Scientist: The starting design is a 94-residue minibinder, and its target is a HicB-like antitoxin domain-containing protein from Alphaproteobacteria.

Target sequence: MRYTAFIHKDPDSDFGVSFPDVPGCIAAGETIEAALKNAAEALAFHIEGIEADGDPVPVPRSPDDILSDPSFGEDRQGAIVASVPLVRDLGSTTRINVSLDLGLLKAIDEEARERKQTRSAFIASAVRKEIAG

Starting binder: SDELNERDKKIVESIGAMLKRIDRKLKKIDSEEAKELLKEVKELLEKIPEVKRKREVLAHLKAVAKMEKFLRKAGRLGSNRWEKMLKRYERENN

Modelled complex:
């Protein structure tokens, strides 16, 4: 899942980064590369906070939709447009128990083996793709 | 403990970045309240390197949430996320 970011610089300041679809999520850096790295970390941190508040995670709009939205005109003016991935840093895996149809489980294991993945790795990959949509 | 943990340090970095954005937006508003907030922004930015206690993080969060509210009423921001961050911080550290 990727969110559009606006990168801007005032003459006497670092590069700043804001996210149209994640209002209040802000980052900065001395270079564009540093600002984007910090923006990815800030994005994950702010999304974690939104979830902790019990609010729905903002659905990212396409860059085209955001650039055509007049409500972002001030923030877009003079900005470099970037795409920043949401990388959730959960730090660890957890064990769960699930019940699946035996035929589906066989198909999962066959596909995982063909891809040289574990069952868990394939399931995680497939679910991430489905969620990202 | 009143010392900053890693989460607090990330909050302080975010406050610094947000204060710079608030400064930019306040400069475009011609009002006495915006001028007073600009003075407060400058003071808060100067203090950022010296923030070492949770009480100081809380004080900065309160100021940022106030400025967010002002800018939202002025049509310059569309969010209340910093008010929510403040309330969560109060809950977790009280």
């Amino acid at each position: 899942m990727r969110y559009t970011a606006f990168i801007h610089k005032d003459p006497d300041s670092d590069f700043g980064v804001s996210f149209p679809d994640v209002p209040g999520c802000i980052a900065a850096g001395e270079t564009i590369e540093a600002a984007l790295k910090n923006a990815a970390e800030a994005l994950a941190f702010h999304i974690e906070g939104i979830e902790a508040d019990g609010d729905p995670v903002p659905v990212p709009r396409s860059p085209d939709d955001i650039l055509s939205d007049p409500s972002f005109g001030e923030d877009r003016q003079g900005a470099i447009v970037a795409s920043v991935p949401l990388v959730r840093d959960l730090g660890s895996t957890t064990r769960i128990n699930v019940s699946l149809d035996l035929g589906l489980l066989k198909a999962i294991d066959e596909e995982a083996r063909e891809r040289k993945q574990t069952r868990s790795a394939f399931i995680a990959s497939a679910v991430r793709k489905e969620i990202a949509g | 403990s009143d010392e900053l943990n890693e989460r607090d340090k990330k909050i302080v970095e975010s406050i610094g970045a947000m204060l710079k954005r608030i400064d930019r937006k306040l400069k475009k508003i011609d009002s006495e309240e915006a001028k007073e907030l600009l003075k407060e922004v400058k003071e808060l930015l100067e203090k950022i390197p010296e923030v070492k206690r949770k009480r100081e993080v809380l004080a900065h969060l309160k100021a940022v949430a106030k400025m967010e509210k002002f800018l939202r009423k002025a049509g310059r921001l569309g969010s209340n996320r910093w008010e929510k961050m403040l309330k969560r911080y109060e809950r977790e550290n009280n």

How does it sit?

Colleague: The structures and outcomes here are all computed, with no experimental backing. The binder's helix 1 lies across target F45 and I26, and its basic side chains pair with target D10, D14, E74 and D75. On helix 4, W82 hydrogen-bonds to the backbone of target G24, while binder R81, K84 and R88 meet the target's acidic D53 and D55.

Scientist: Where does R81F fall: stronger binder, weaker binder, or no change?

Colleague: Predicted much weaker. The helix 4 arginine rests against target I50 and forms salt bridges with D53 and D55. Phenylalanine cannot pair with those acids, which may be why the mutant has no reliable modelled pose.

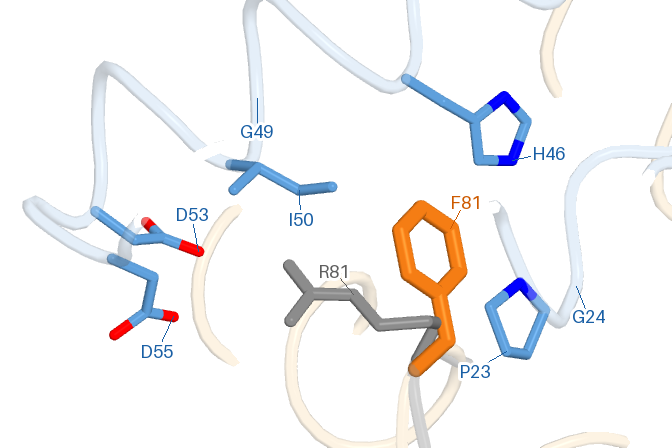
R81F, with the old side chain gray, the new one orange, and target residues including I50, D53 and D55 blue. In every panel, a dashed line is a polar contact in that particular model; the description keeps to bonds found in a majority of the models.

Scientist: Does R21F make this a better binder?

Colleague: Yes, far better in the prediction, and it becomes the incumbent. This helix 1 position gives up a salt bridge to target D75 but stays against I26, a hydrophobic strand residue that probably prefers a nonpolar ring. Binder S79 also gains a hydrogen bond to the backbone of target P23.

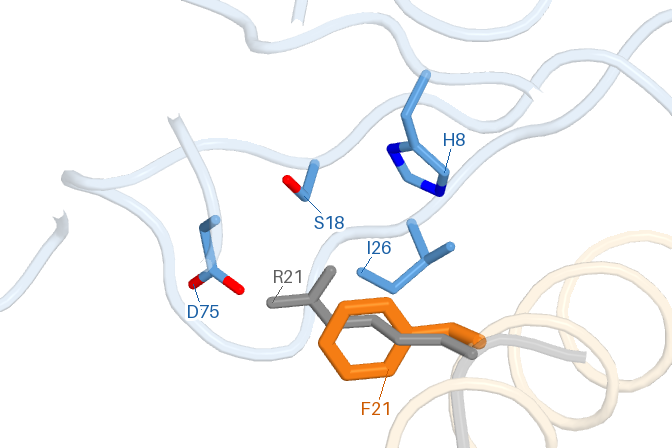
R21F beside target H8, S18, I26 and D75.

Scientist: Is the A17T mutant predicted to be the better binder?

Colleague: No, far worse. Both side chains reach from helix 1 to target I26 and A27, so those contacts don't explain it. Threonine's branched, polar shape may fit poorly against the strand.

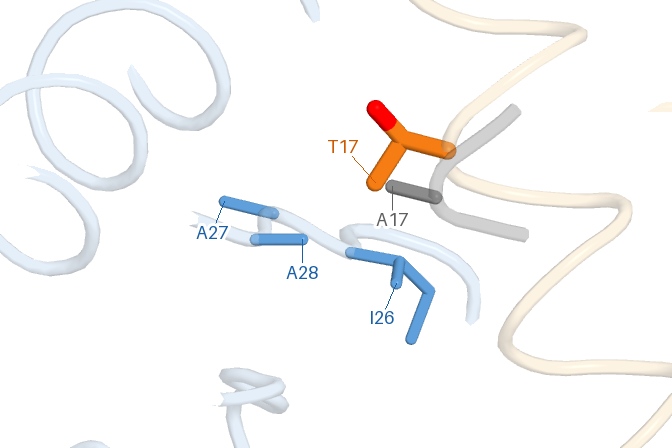
A17T with target I26, A27 and A28.

Scientist: Should M85Y be considered a downgrade from the incumbent?

Colleague: Yes, a large predicted downgrade. The helix 4 methionine only grazes target F45 and H46. Tyrosine contacts H46 and hydrogen-bonds to it, but binder K84 and R88 lose their packing against target D53 and G49, respectively. The bulkier ring may displace its neighbours.

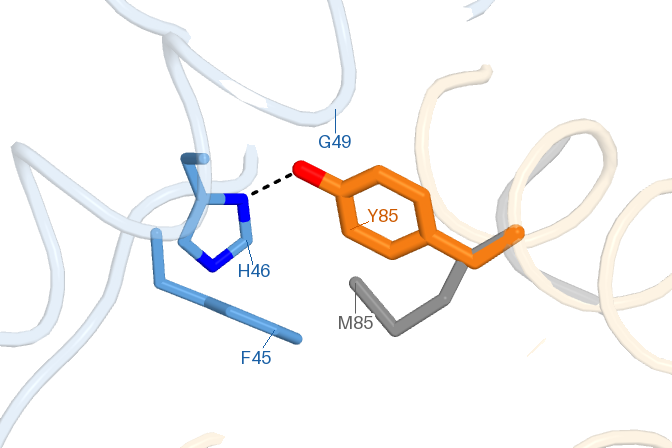
M85Y near target F45, H46 and G49.

Scientist: Will R88H let the binder engage the target more strongly?

Colleague: No, much less strongly, by prediction. From helix 4, the arginine lies on target G49, hydrogen-bonds to its backbone and pairs with D53. Histidine, shorter and mostly neutral, probably cannot do that job, and the mutant cannot be placed with confidence.

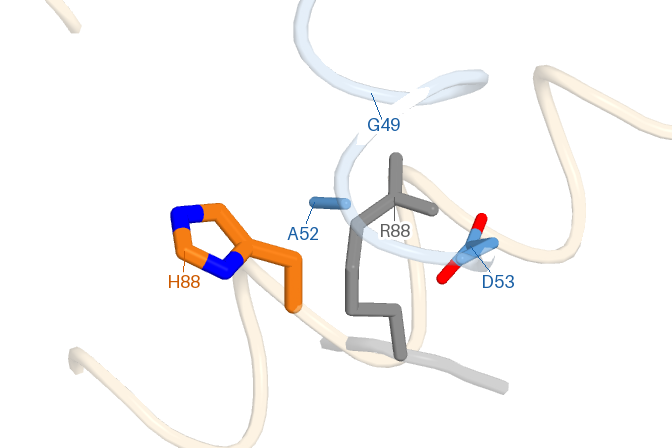
R88H with target G49, A52 and D53.

Scientist: W82L would impair recognition of the target. True?

Colleague: True, the predicted impairment is severe. The helix 4 tryptophan touches target H46 and hydrogen-bonds to the G24 backbone. Leucine lacks both the broad ring and its donor, a plausible reason the docking becomes uncertain.

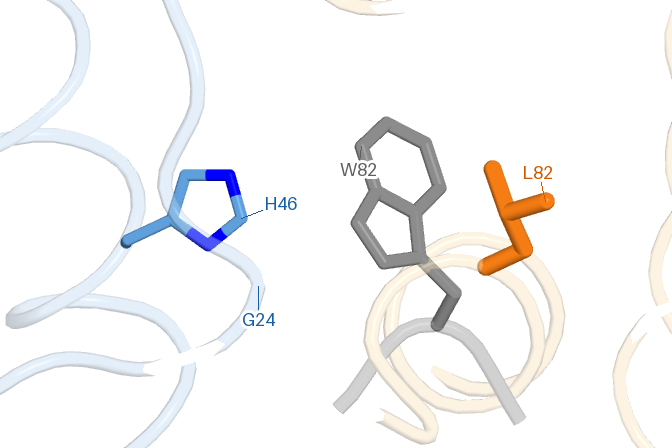
W82L laid onto the earlier design's pose, with target G24 and H46.

Scientist: How would you sort A17P: stronger, weaker, or unchanged?

Colleague: Essentially unchanged in predicted binding, so alanine stays. Proline keeps target I26 and A27 and adds A28. Given the threonine result, the site seems to accept compact, nonpolar side chains.

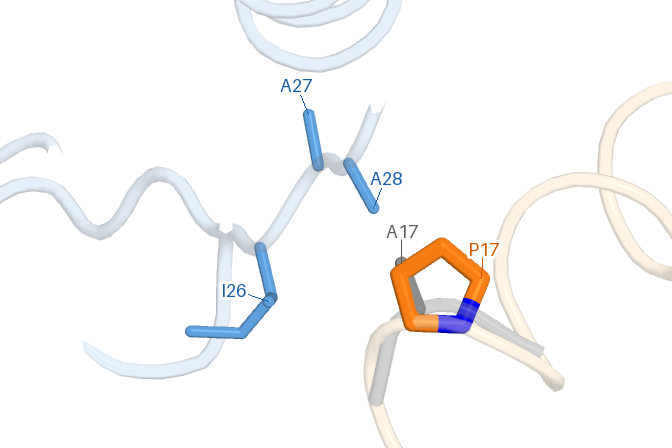
A17P against target I26, A27 and A28.

Scientist: Does M18L improve the binder?

Colleague: No, it is predicted to be worse. Methionine extends from helix 1 onto target I26, whereas leucine only brushes I26 and G24. The longer, more flexible chain probably spans the gap better.

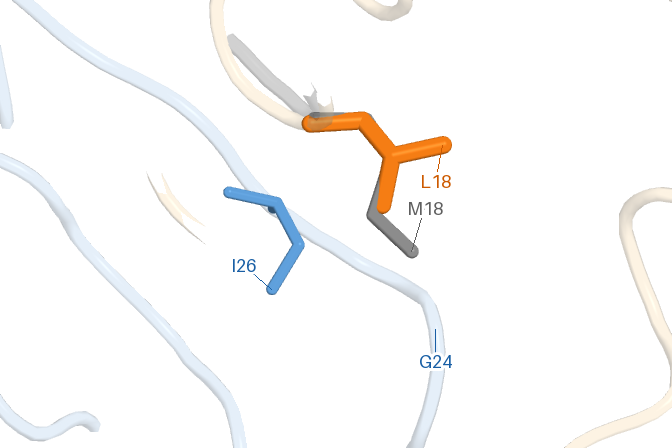
M18L near target G24 and I26.

Scientist: Is E13K predicted to bind better than the incumbent?

Colleague: Yes, better, and it is carried forward. The helix 1 glutamate hardly reaches target N38. Lysine contacts N38, hydrogen-bonds to it and forms a salt bridge with target E41, plausibly turning charge repulsion into attraction.

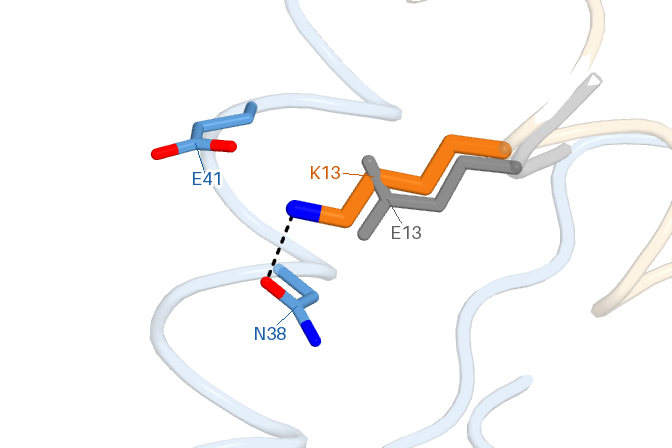
E13K with target N38 and E41.

Scientist: Would K84N count as a downgrade?

Colleague: Yes, a predicted downgrade. The helix 4 lysine pairs with target D55, while the short, neutral asparagine scarcely meets D53 or D55. Binder R81 also loses its bridge to target D53, so this acidic patch seems less well compensated.

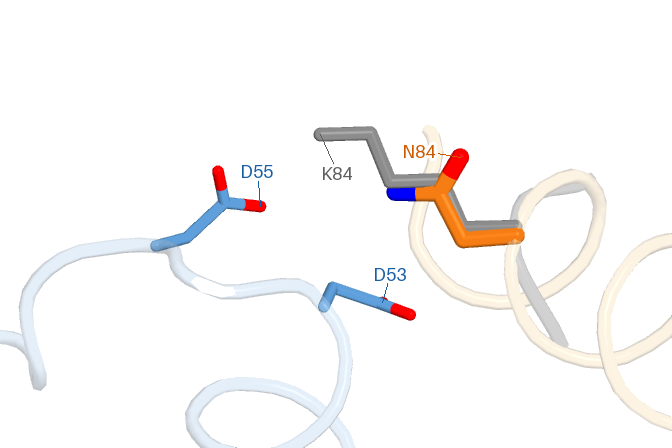
K84N beside target D53 and D55.

Scientist: Will F21L make the binder hold on more strongly?

Colleague: No, the expected binding is far weaker. Leucine still touches target I26, but binder M18 loses its own contact there. Hydrophobicity alone appears insufficient, and the larger, flat ring may organize the local packing.

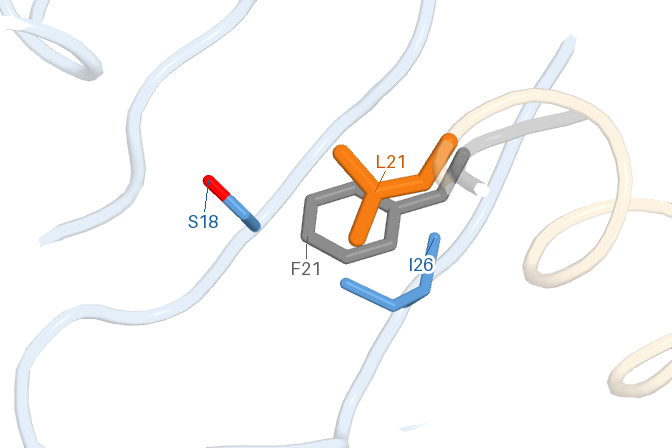
F21L with target S18 and I26.

Scientist: True or false: R81H would impair recognition?

Colleague: True, and badly, according to the prediction. Histidine keeps contact with target H46 and adds a hydrogen bond to it, but loses I50 and the bridges to D53 and D55. The new bond apparently cannot repay those losses.

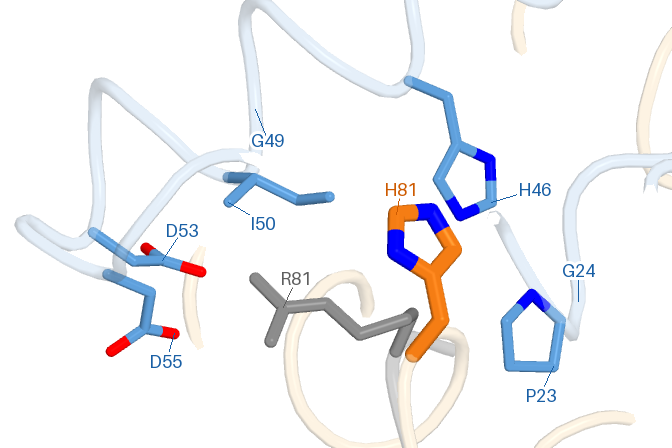
R81H among target residues including H46, I50, D53 and D55.

Scientist: Which bin takes R81W: stronger, weaker, or no change?

Colleague: No real predicted change, so arginine stays. Tryptophan also forfeits the salt bridges, yet it spreads over target F45, H46 and I50 and hydrogen-bonds to the H46 backbone. That combination may compensate in a way phenylalanine and histidine cannot.

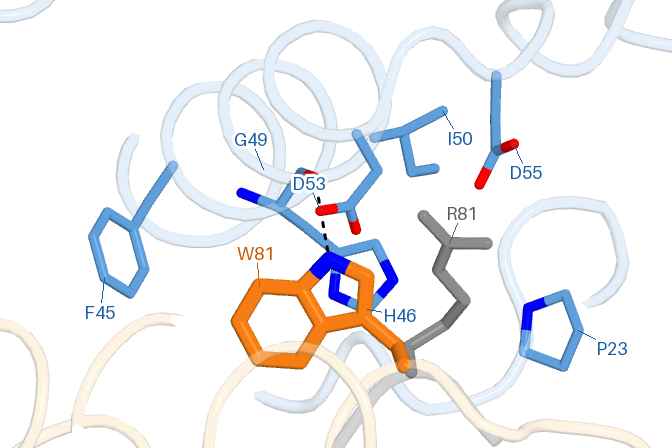
R81W among target residues including F45, H46 and I50.

Scientist: Does D2K give a better binder?

Colleague: No, it is predicted to be about the same and is not kept. Neither side chain at this loop position makes lasting contact with the target, so the charge reversal probably has little to act on.

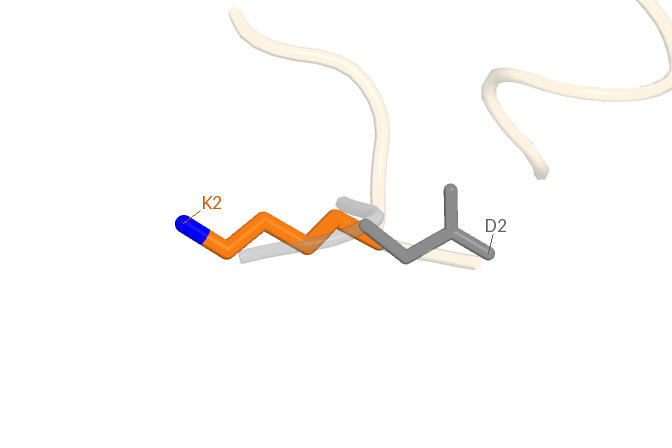
D2K, with no target residue close enough to draw.

Scientist: Do the predictions favor S14F over the incumbent?

Colleague: Yes, it is predicted better and becomes the incumbent. Serine on helix 1 only skims target F45, while phenylalanine settles against E41, A42 and F45, apparently filling spare room along that target helix. Binder K10 also trades its contact with target F45 for a salt bridge to E41.

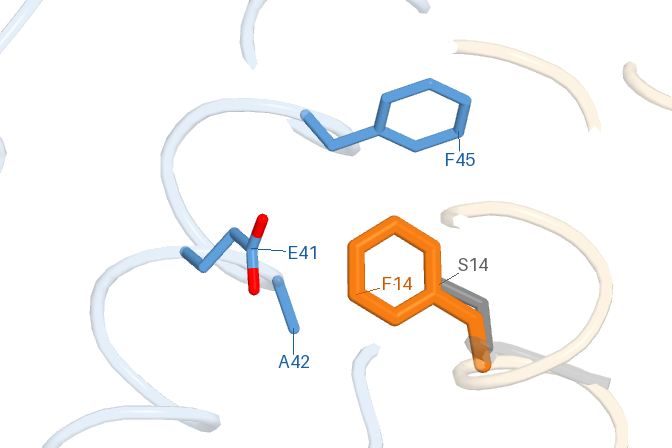
S14F with target E41, A42 and F45.

Scientist: Should we regard F14D as a step down?

Colleague: Yes, a steep one in the prediction. Aspartate makes only glancing contact with target A42 and F45, and binder K10 loses its bridge to target E41. The likely costs are the missing ring and a negative charge near that glutamate.

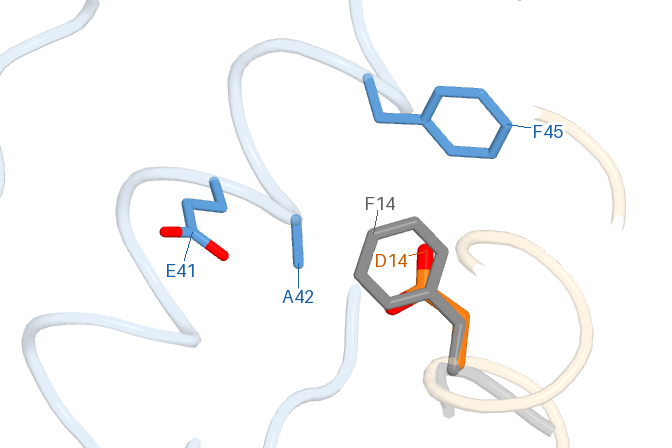
F14D beside target E41, A42 and F45.

Scientist: Will the L38R mutant engage more strongly?

Colleague: No, about as strongly, as modelled, so leucine stays. Neither residue at this helix 2 position touches the target consistently. A salt bridge appears between binder K27 and target D10, without evident benefit.

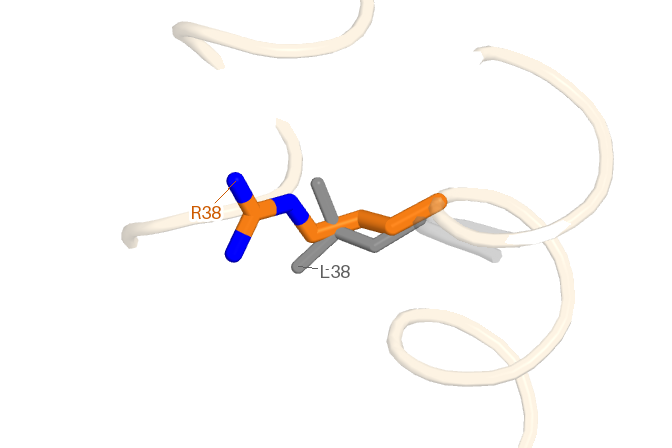
L38R, with no target residue near enough to show.

Scientist: Suppose I say R88M would impair recognition. Is that true?

Colleague: True, predicted recognition suffers greatly. Methionine finds target F45 but gives up the bridge to D53, and binder K10 and K84 lose contacts too. Together with the histidine mutant, this suggests the position needs a long, positively charged side chain.

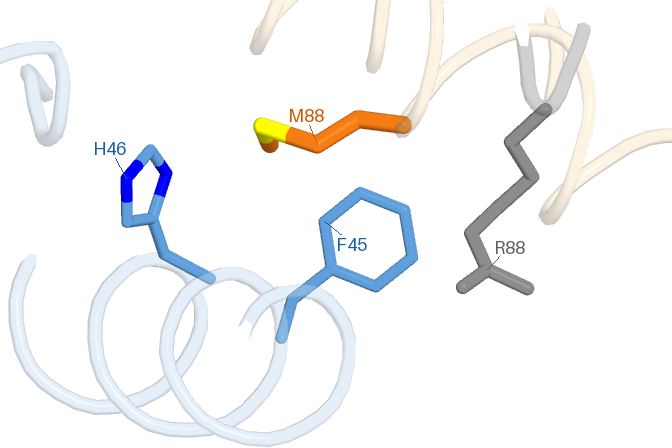
R88M, with the old binder laid onto the new pose, near target F45 and H46.

Scientist: Is R7K stronger, weaker, or no different?

Colleague: Predicted about the same, and arginine is retained. Lysine keeps this helix 1 position against target F45 but drops the salt bridge to E48, which suggests that bridge contributes little.

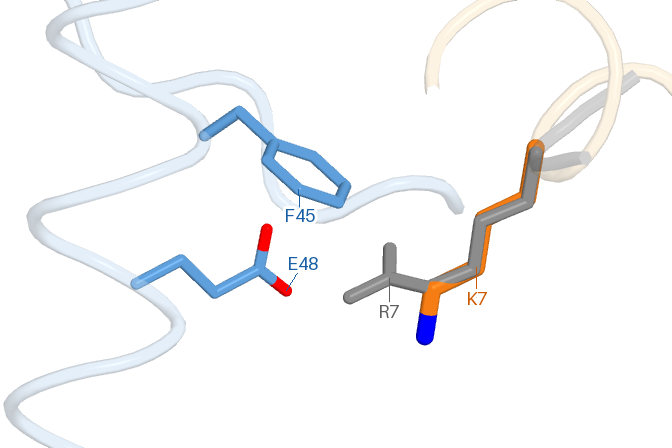
R7K with target F45 and E48.

Scientist: Which design ranks best overall?

Colleague: The one carrying E13K, S14F and R21F. It is predicted to bind far better than the start, with a confidently modelled interface.

Its sequence: SDELNERDKKIVKFIGAMLKFIDRKLKKIDSEEAKELLKEVKELLEKIPEVKRKREVLAHLKAVAKMEKFLRKAGRLGSNRWEKMLKRYERENN

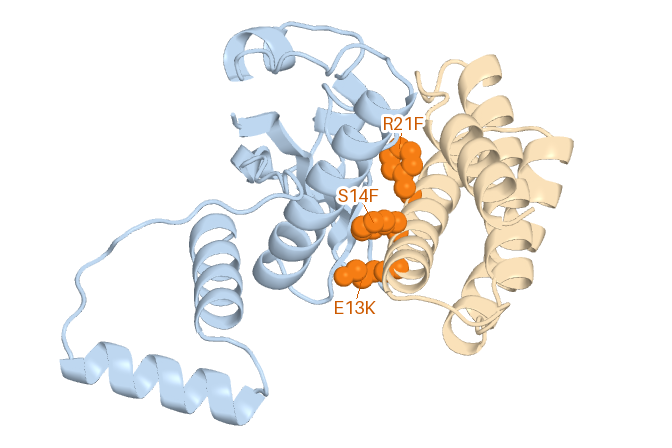
The final complex, target pale blue and binder pale orange, with side chains that differ from the start as orange spheres.

Scientist: So what does this target want from a binder?

Colleague: On helix 1, the predictions favor phenylalanine at 21 against target I26, and at 14 against target E41, A42 and F45. Between them, they prefer methionine to leucine at 18 and a compact, nonpolar residue at 17. Lysine at 13 complements target E41.

On helix 4, they favor tryptophan at 82, bonded to the backbone of target G24, and long basic side chains at 81, 84 and 88 facing target D53 and D55. Tryptophan is a comparable alternative at 81.

They argue against smaller rings at 81, leucine at 21 or 82, threonine at 17, aspartate at 14, tyrosine at 85, and removing the positive charge at 84 or 88. An added hydrogen bond or contact is worth weighing against the packing and salt bridges it displaces.